User: How does a nanobody grip a largely helical surface where positive, negative and greasy side chains lie close together? The target is a CRAL-TRIO domain-containing protein from Pancrustacea.

Target sequence: MKKARYERLLRRAKTEDLTEVSGIGCLYQSGVDRLGRPVVVFVGKWFPFNKINLDKALLYLIMLLDPIVKGDYVIAYFHTLTSNSNYPSFSWLKDVYNVLPYKYKKNLKAFYIMMTWWFTTFMAPAIKQKVHSLPGVEYLYTVMSPDQLEIPAFITEYDMTINGIRYFQPGAPT

Starting nanobody: QVQLQESGGGLVQPGGSLRLSCAASGTTFDFFSMGWYRQAPGKERELVASINSFDSIEYAESVEGRFTISRDNVKNTLYLQMNSLKPEDTAMYYCRDRFYDSWGQGTQVTVSS

Co-folded model of the target and the binder:
């Protein structure tokens, strides 16, 4: 039942025009991490949850992730400047979680959350132990090369505003 | 694209029942959000009942317990069973597909006192 529903959604995703979602640029694959695992980036500020067609958003998510989740992968979620109107409701996240095959959870090896740790409280138990809350972009670069990671400029600009003094103090990470 | 055609409206006495149908053509809609909306003269169109892509159902407070939304994915048809009808339910009723943001032409429901 769950597998049959997912396969129908996946088939539908391959035939529908999803450019209104893909064109936002809030969810994409950005290279690989230092262990060669695909990196999926989600930019929270750009996700217009209250305005987006959520059925198309689900289809786009499945179309993008289905080939990636067949093997080990990681997620980098940027909460930078995200408001309540941007991030999904718990009920919608729960419904999405319940429709996705187990391989989405099984093959997820790390979930990096930038600029917040409060989101971890609402994560499902199977994912919680894989979650890493990071206070700045410099920490993300320890696990993935900057050359592989395409990050919107507003994120790095905001990170410098918050963490910039620390970057120039004696003994700061390089 | 999807084309939607409502039917089943009419004139009914207070306390009566009607069943509205919305036939979809051009694609299947068994996984997508659908809804019934109504517009009375001089008022804004309002949600009556919806069913989302996960089969979760929502009703307007004014119709909860009296109206039932359902769908038949084999026939690509959305239904609204309206029981215990009141004069305040008099309106043009519209079917909406939220995936393509398509509307039907509407079917008139009139509850005469």

Reply: It has to accommodate the charges while covering the hydrocarbon between them. All structures and outcomes here are model predictions, plausible but untested. Numbering runs sequentially along each chain, without an antibody scheme. Each candidate is built on and compared with the incumbent, the best design so far.

User: Does binding survive F to Y at position 31 and Y to E at position 100 intact?

Reply: No, it is predicted to weaken sharply. In CDR1, F31 rests against target R8 and L9; in CDR3, Y100 hydrogen-bonds to target R12 and E16. The candidate has no reliable pose. Glutamate might repel target E16, but either edit could be responsible.

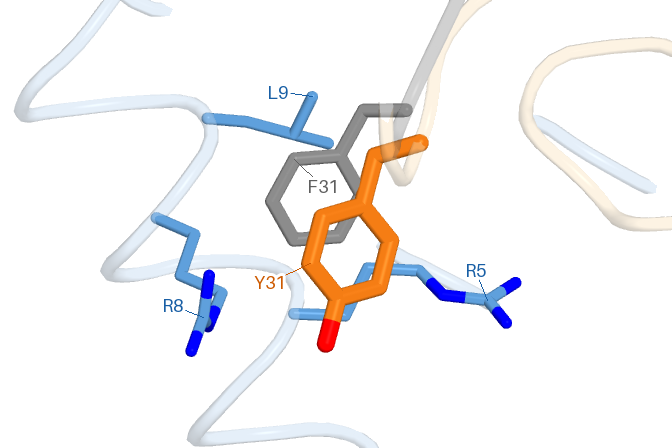
F to Y at position 31 near target R5, R8 and L9, with the old side chain gray, the new orange and the target blue. Only one of the repeated predictions is pictured each time, with dashes for its possible hydrogen bonds; the text goes by what most predictions agree on, which may be fewer bonds.

User: How do F to L at position 31 and S to R at position 56 change affinity?

Reply: They probably raise it, and both carry forward. L31 keeps the ring's contacts and adds target R5. In CDR2, where serine only grazes target D95, R56 forms a salt bridge with it and meets target S91, despite the positive K94 nearby. Either edit could supply the gain.

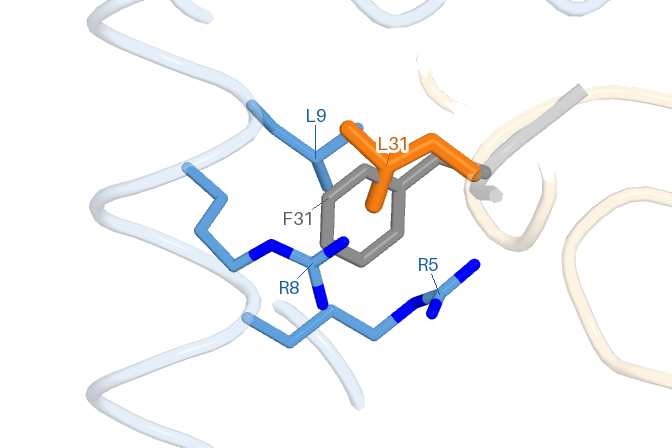
F to L at position 31, beside target R5, R8 and L9.

User: Judge the candidate with L to D at position 31 and R to T at position 56: does binding drop?

Reply: Yes, it is predicted to drop. D31 gains a salt bridge to target R8, but T56 reduces the one with target D95 to a hydrogen bond. Binder Y100 also loses its bond to target R12. The new charge pair seemingly cannot cover the losses.

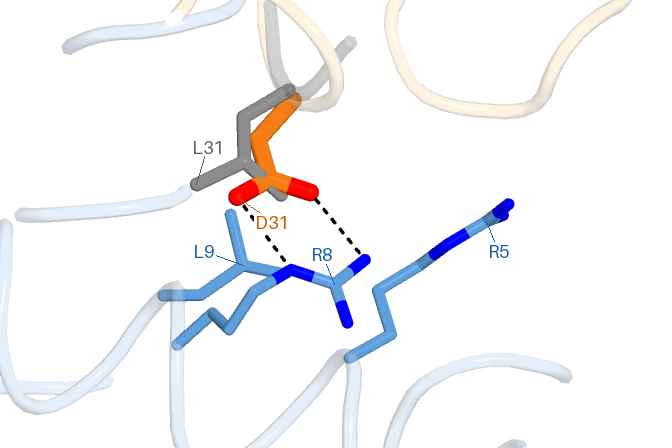
L to D at position 31, beside target R5, R8 and L9.

User: Do F to E at position 54 and R to K at position 56 compromise binding?

Reply: Yes, severely in the prediction, with no dependable pose. The incumbent's F54 lies against target L58, D95, V96 and V99. Lysine preserves the charge at 56, so the likelier culprit is glutamate facing a greasy patch with its own acid.

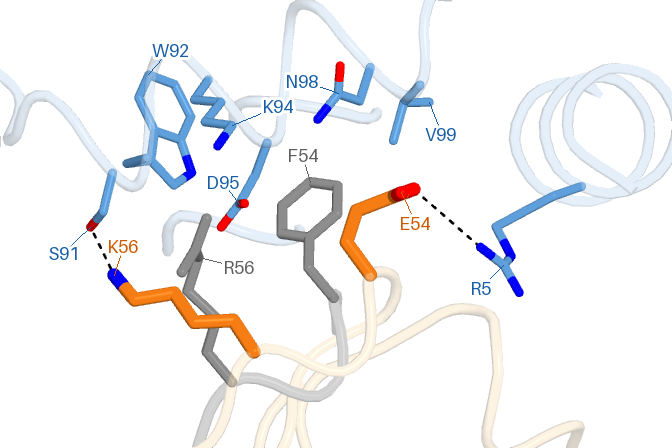
F to E at position 54 and R to K at position 56, near target W92, K94, D95 and V99.

User: Does binding survive T to Y at position 28 and R to G at position 98 intact?

Reply: Yes, it is predicted to stay about level, so the incumbent stands. Y28 leans on target R12 where threonine hydrogen-bonds to it. G98 retains the bond to target N53, which runs through the backbone and needs no side chain.

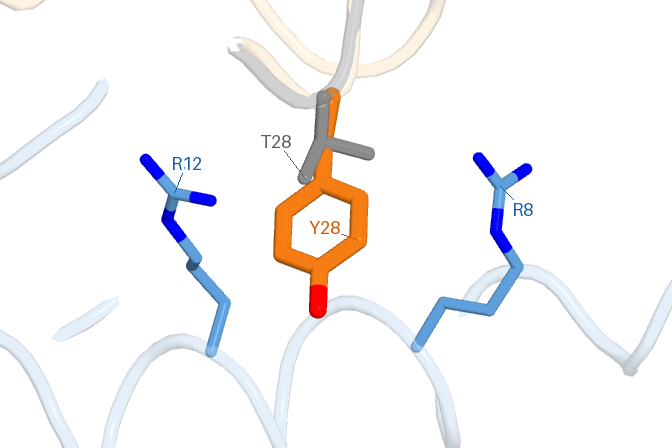
T to Y at position 28, beside target R8 and R12.

User: How do D to E at position 30 and S to F at position 53 change affinity?

Reply: They probably raise it, and this becomes the incumbent. E30 keeps the salt bridge to target R8, while its backbone bond moves from target R5 to R12. F53 gives up serine's hydrogen bond to target D55 but covers target R5, L9 and L58. Burying that hydrocarbon plausibly helps, though the edits are not separated. Binder L31 slips out of steady contact.

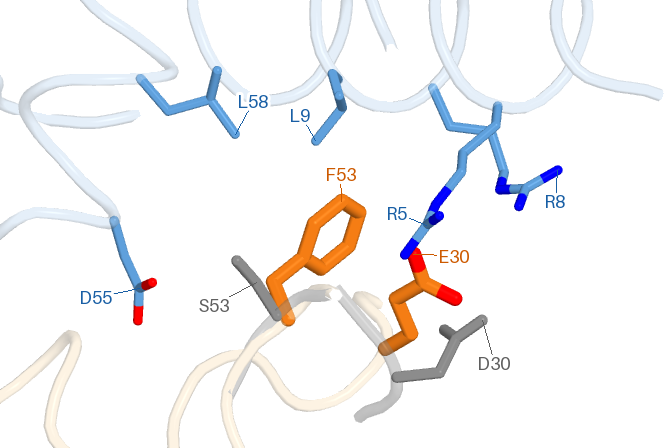
S to F at position 53 and D to E at position 30, near target R5, R8, L9 and L58.

User: Judge F to D at position 32 with R to D at position 98: does binding drop?

Reply: Yes, the model says it drops. F32 spans target L9, R12, D55 and L59, whereas D32 offers only a salt bridge to R12. D98 keeps the backbone bond to target N53, so the missing ring is the more visible cost.

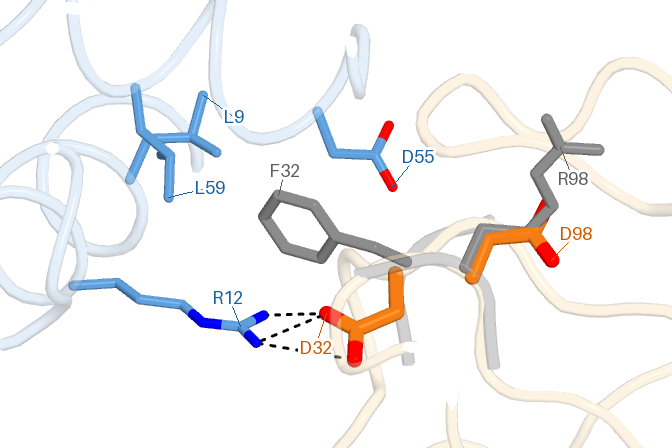
F to D at position 32 and R to D at position 98, with target L9, R12, D55 and L59.

User: Do F to L at position 29 and L to D at position 31 compromise binding?

Reply: Yes, weaker binding is expected. D31 pairs with target R5 and R8, but L29 loses the ring's contact with target R12, and binder F32 leaves target L9 and D55. A rearranged CDR1 may cost more than the salt bridges return.

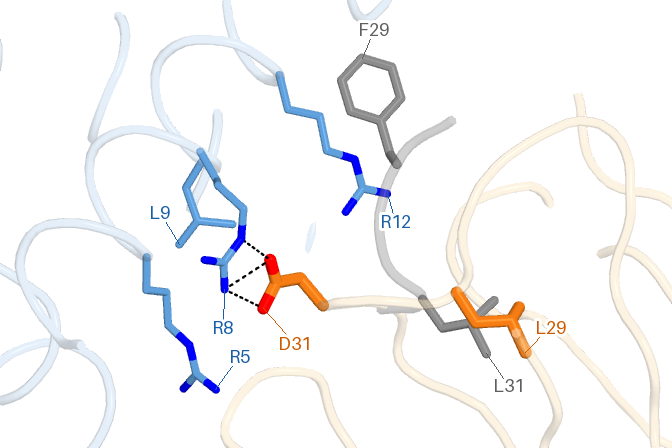
L to D at position 31 and F to L at position 29, near target R5, R8 and R12, with the old binder overlaid on the new pose.

User: Does binding survive L to D at position 31 and F to D at position 32 intact?

Reply: No, it is predicted to weaken. The aspartates pair with target R8 and R12 respectively, but the broad contact of F32 disappears. Charge pairs may repay little here, since both partners must shed water.

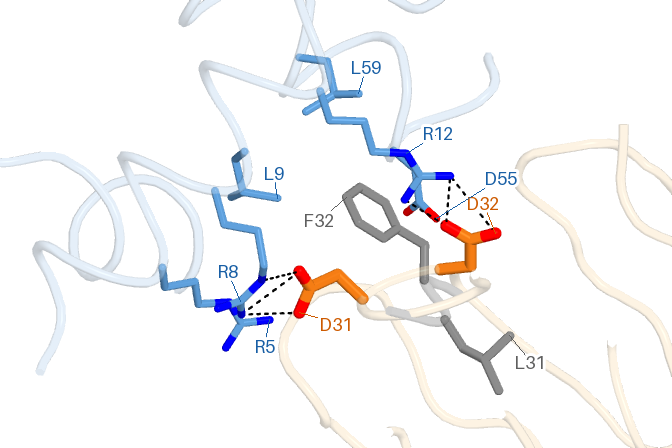
F to D at position 32 and L to D at position 31, near target R8, L9, R12 and L59.

User: How do F to G at position 53 and F to Y at position 99 change affinity?

Reply: They probably lower it. Y99 keeps most of phenylalanine's contacts and adds a hydrogen bond to target E16. G53 retains the backbone bond to target R5 but has no side chain to cover L9 and L58, which likely outweighs that addition.

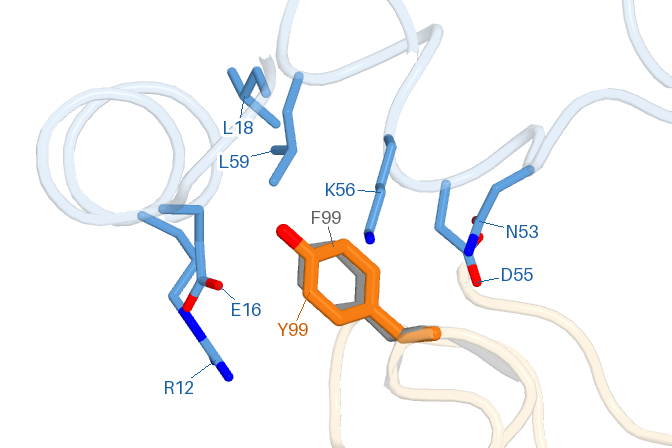
F to Y at position 99, near target E16, D55, K56 and L59.

User: Judge R to T at position 98 with Y to R at position 100: does binding drop?

Reply: Yes, steeply, by the prediction. T98 loses the backbone bond and only brushes target N53. R100 forms a salt bridge with target E16 but brings positive charge close to target R12. Neutral tyrosine bonds to both, which may be why it suits this spot.

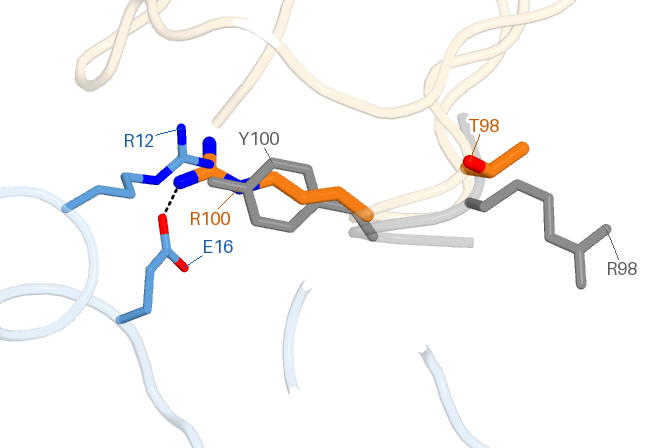
Y to R at position 100 and R to T at position 98, with target R12 and E16.

User: Do F to V at position 29 and F to I at position 32 compromise binding?

Reply: Yes, a large loss is predicted. V29 loses contact with target R12, and I32 scarcely reaches R12 and D55, abandoning target L9 and L59. Greasiness alone seems insufficient; the rings' size and shape may matter.

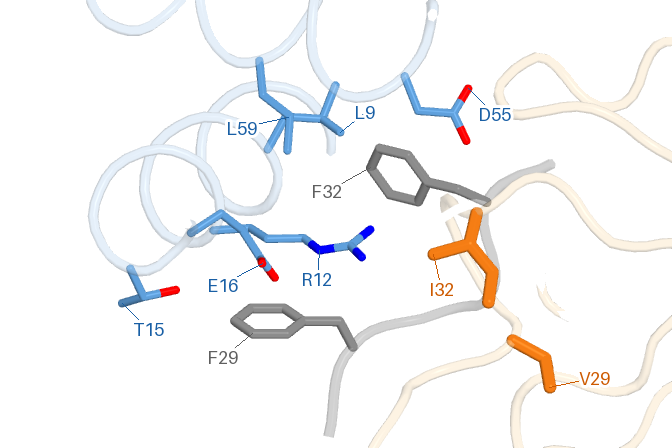
F to I at position 32 and F to V at position 29, near target L9, R12, D55 and L59.

User: Does binding survive F to K at position 32 and F to T at position 53 intact?

Reply: No, it is predicted to weaken greatly, and the pose shifts. K32 puts positive charge against target R12, while T53 trades the ring's contacts for a hydrogen bond to target D55. Repulsion and lost nonpolar contact could both contribute.

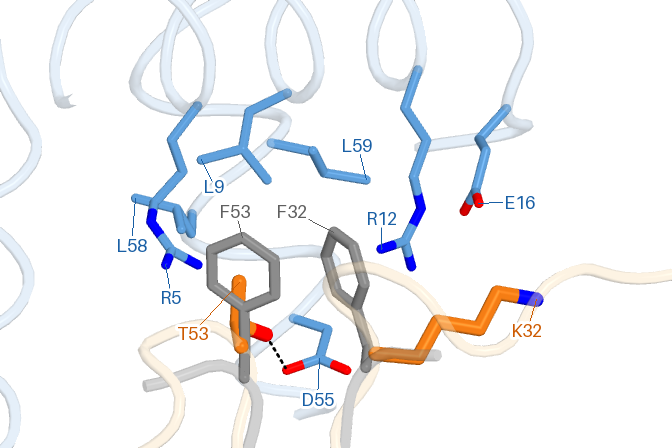
F to T at position 53 and F to K at position 32, near target R5, L9, R12 and L58.

User: How do L to D at position 31 and M to S at position 34 change affinity?

Reply: They probably raise it, giving a new incumbent. Where leucine has no steady contact, D31 forms salt bridges with target R5 and R8, bonds to R5 through its backbone and touches L9. Binder F54 also gains target W92. Neither residue at 34 steadily contacts the target, so any effect there is presumably indirect. Earlier D31 candidates lose with other partner edits, so context seems to matter.

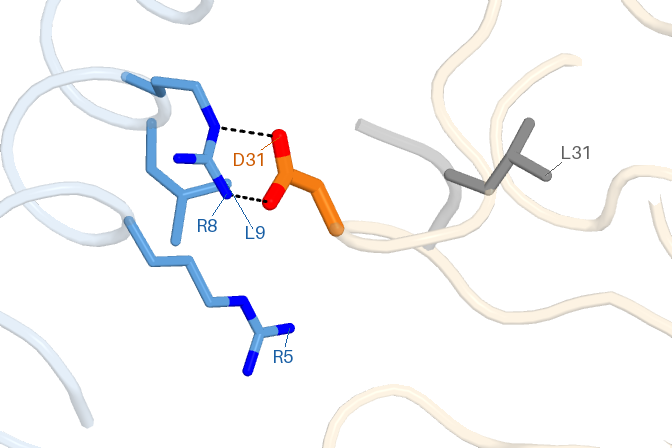
L to D at position 31, near target R5, R8 and L9, with the old binder overlaid on the new pose.

User: On this incumbent, judge F to D at position 32 with R to D at position 98: does binding drop?

Reply: No, it is predicted to hold roughly steady, and the incumbent stays. D32 again trades the ring's contacts for a salt bridge to target R12, and sits near the negative target D55. D98 keeps its backbone bond. Binder E30 gains a salt bridge to target R5, which may compensate.

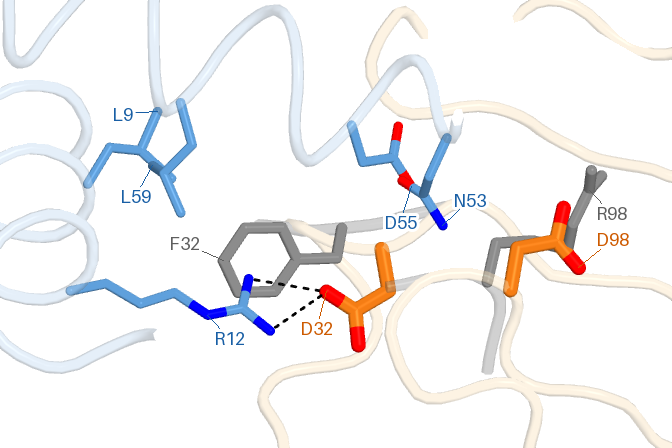
F to D at position 32 and R to D at position 98, with target R12, N53, D55 and L59.

User: Do F to L at position 29 and F to D at position 32 compromise binding?

Reply: Yes, according to the model. D32 again replaces the ring between target R12 and D55, and binder D31 loses its bonds to target R5. Position 29 has no steady target contact before or after, so contacts cannot explain its part.

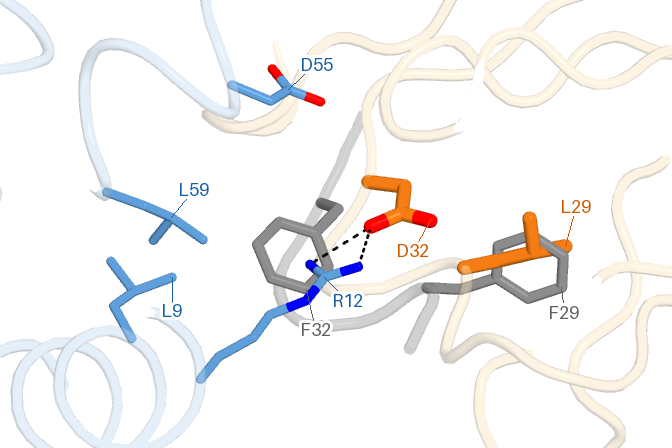
F to D at position 32 and F to L at position 29, with target L9, R12, D55 and L59.

User: Does binding survive F to D at position 32 and S to T at position 33 intact?

Reply: No, it is predicted to fall sharply. T33 preserves serine's hydrogen bonds to target D55, but D32 keeps only a salt bridge to target R12, and binder D31 lets go of target R5. These contacts do not fully explain so large a fall.

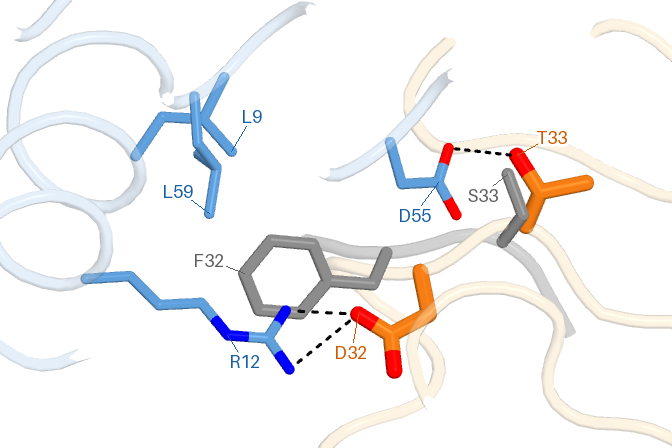
F to D at position 32 and S to T at position 33, with target L9, R12, D55 and L59.

User: Which design comes out best, and what does this target want?

Reply: The best carries E30, D31, S34, F53 and R56. It is predicted to bind far better than the start, with moderate confidence in its interface.

Final nanobody: QVQLQESGGGLVQPGGSLRLSCAASGTTFEDFSSGWYRQAPGKERELVASINFFDRIEYAESVEGRFTISRDNVKNTLYLQMNSLKPEDTAMYYCRDRFYDSWGQGTQVTVSS

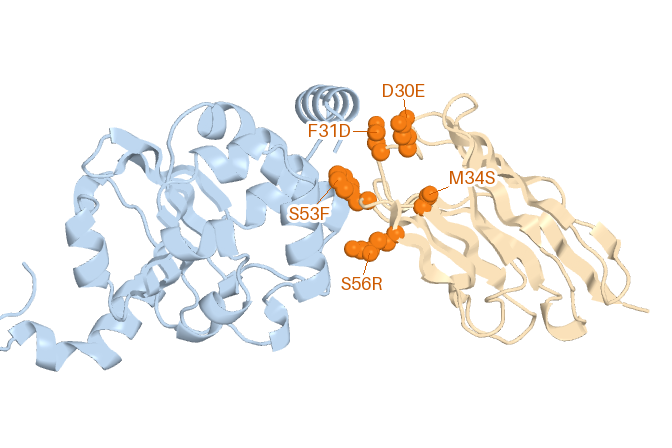
The final complex, with the target pale blue, the binder pale orange and side chains differing from the start as orange spheres.

The predictions favor an aromatic core: binder F32 over target L9 and L59, F53 against target R5 and L58, F54 on the patch around target W92, V96 and V99, and F99 along target K56 and L59. Around it, they favor acids at binder 30 and 31 facing target R5 and R8, arginine at 56 facing target D95, serine at 33 bonding to target D55, and neutral Y100 between target R12 and E16. Position 98 binds through its backbone and can tolerate glycine.

They disfavor charge at binder 54 or 100, positive charge beside target R12, and shrinking the rings at 29, 32 or 53; aspartate at 32 at best breaks even. Because the edits come in pairs, these preferences remain inferences, but added salt bridges seem to pay only while the aromatic core stays in place.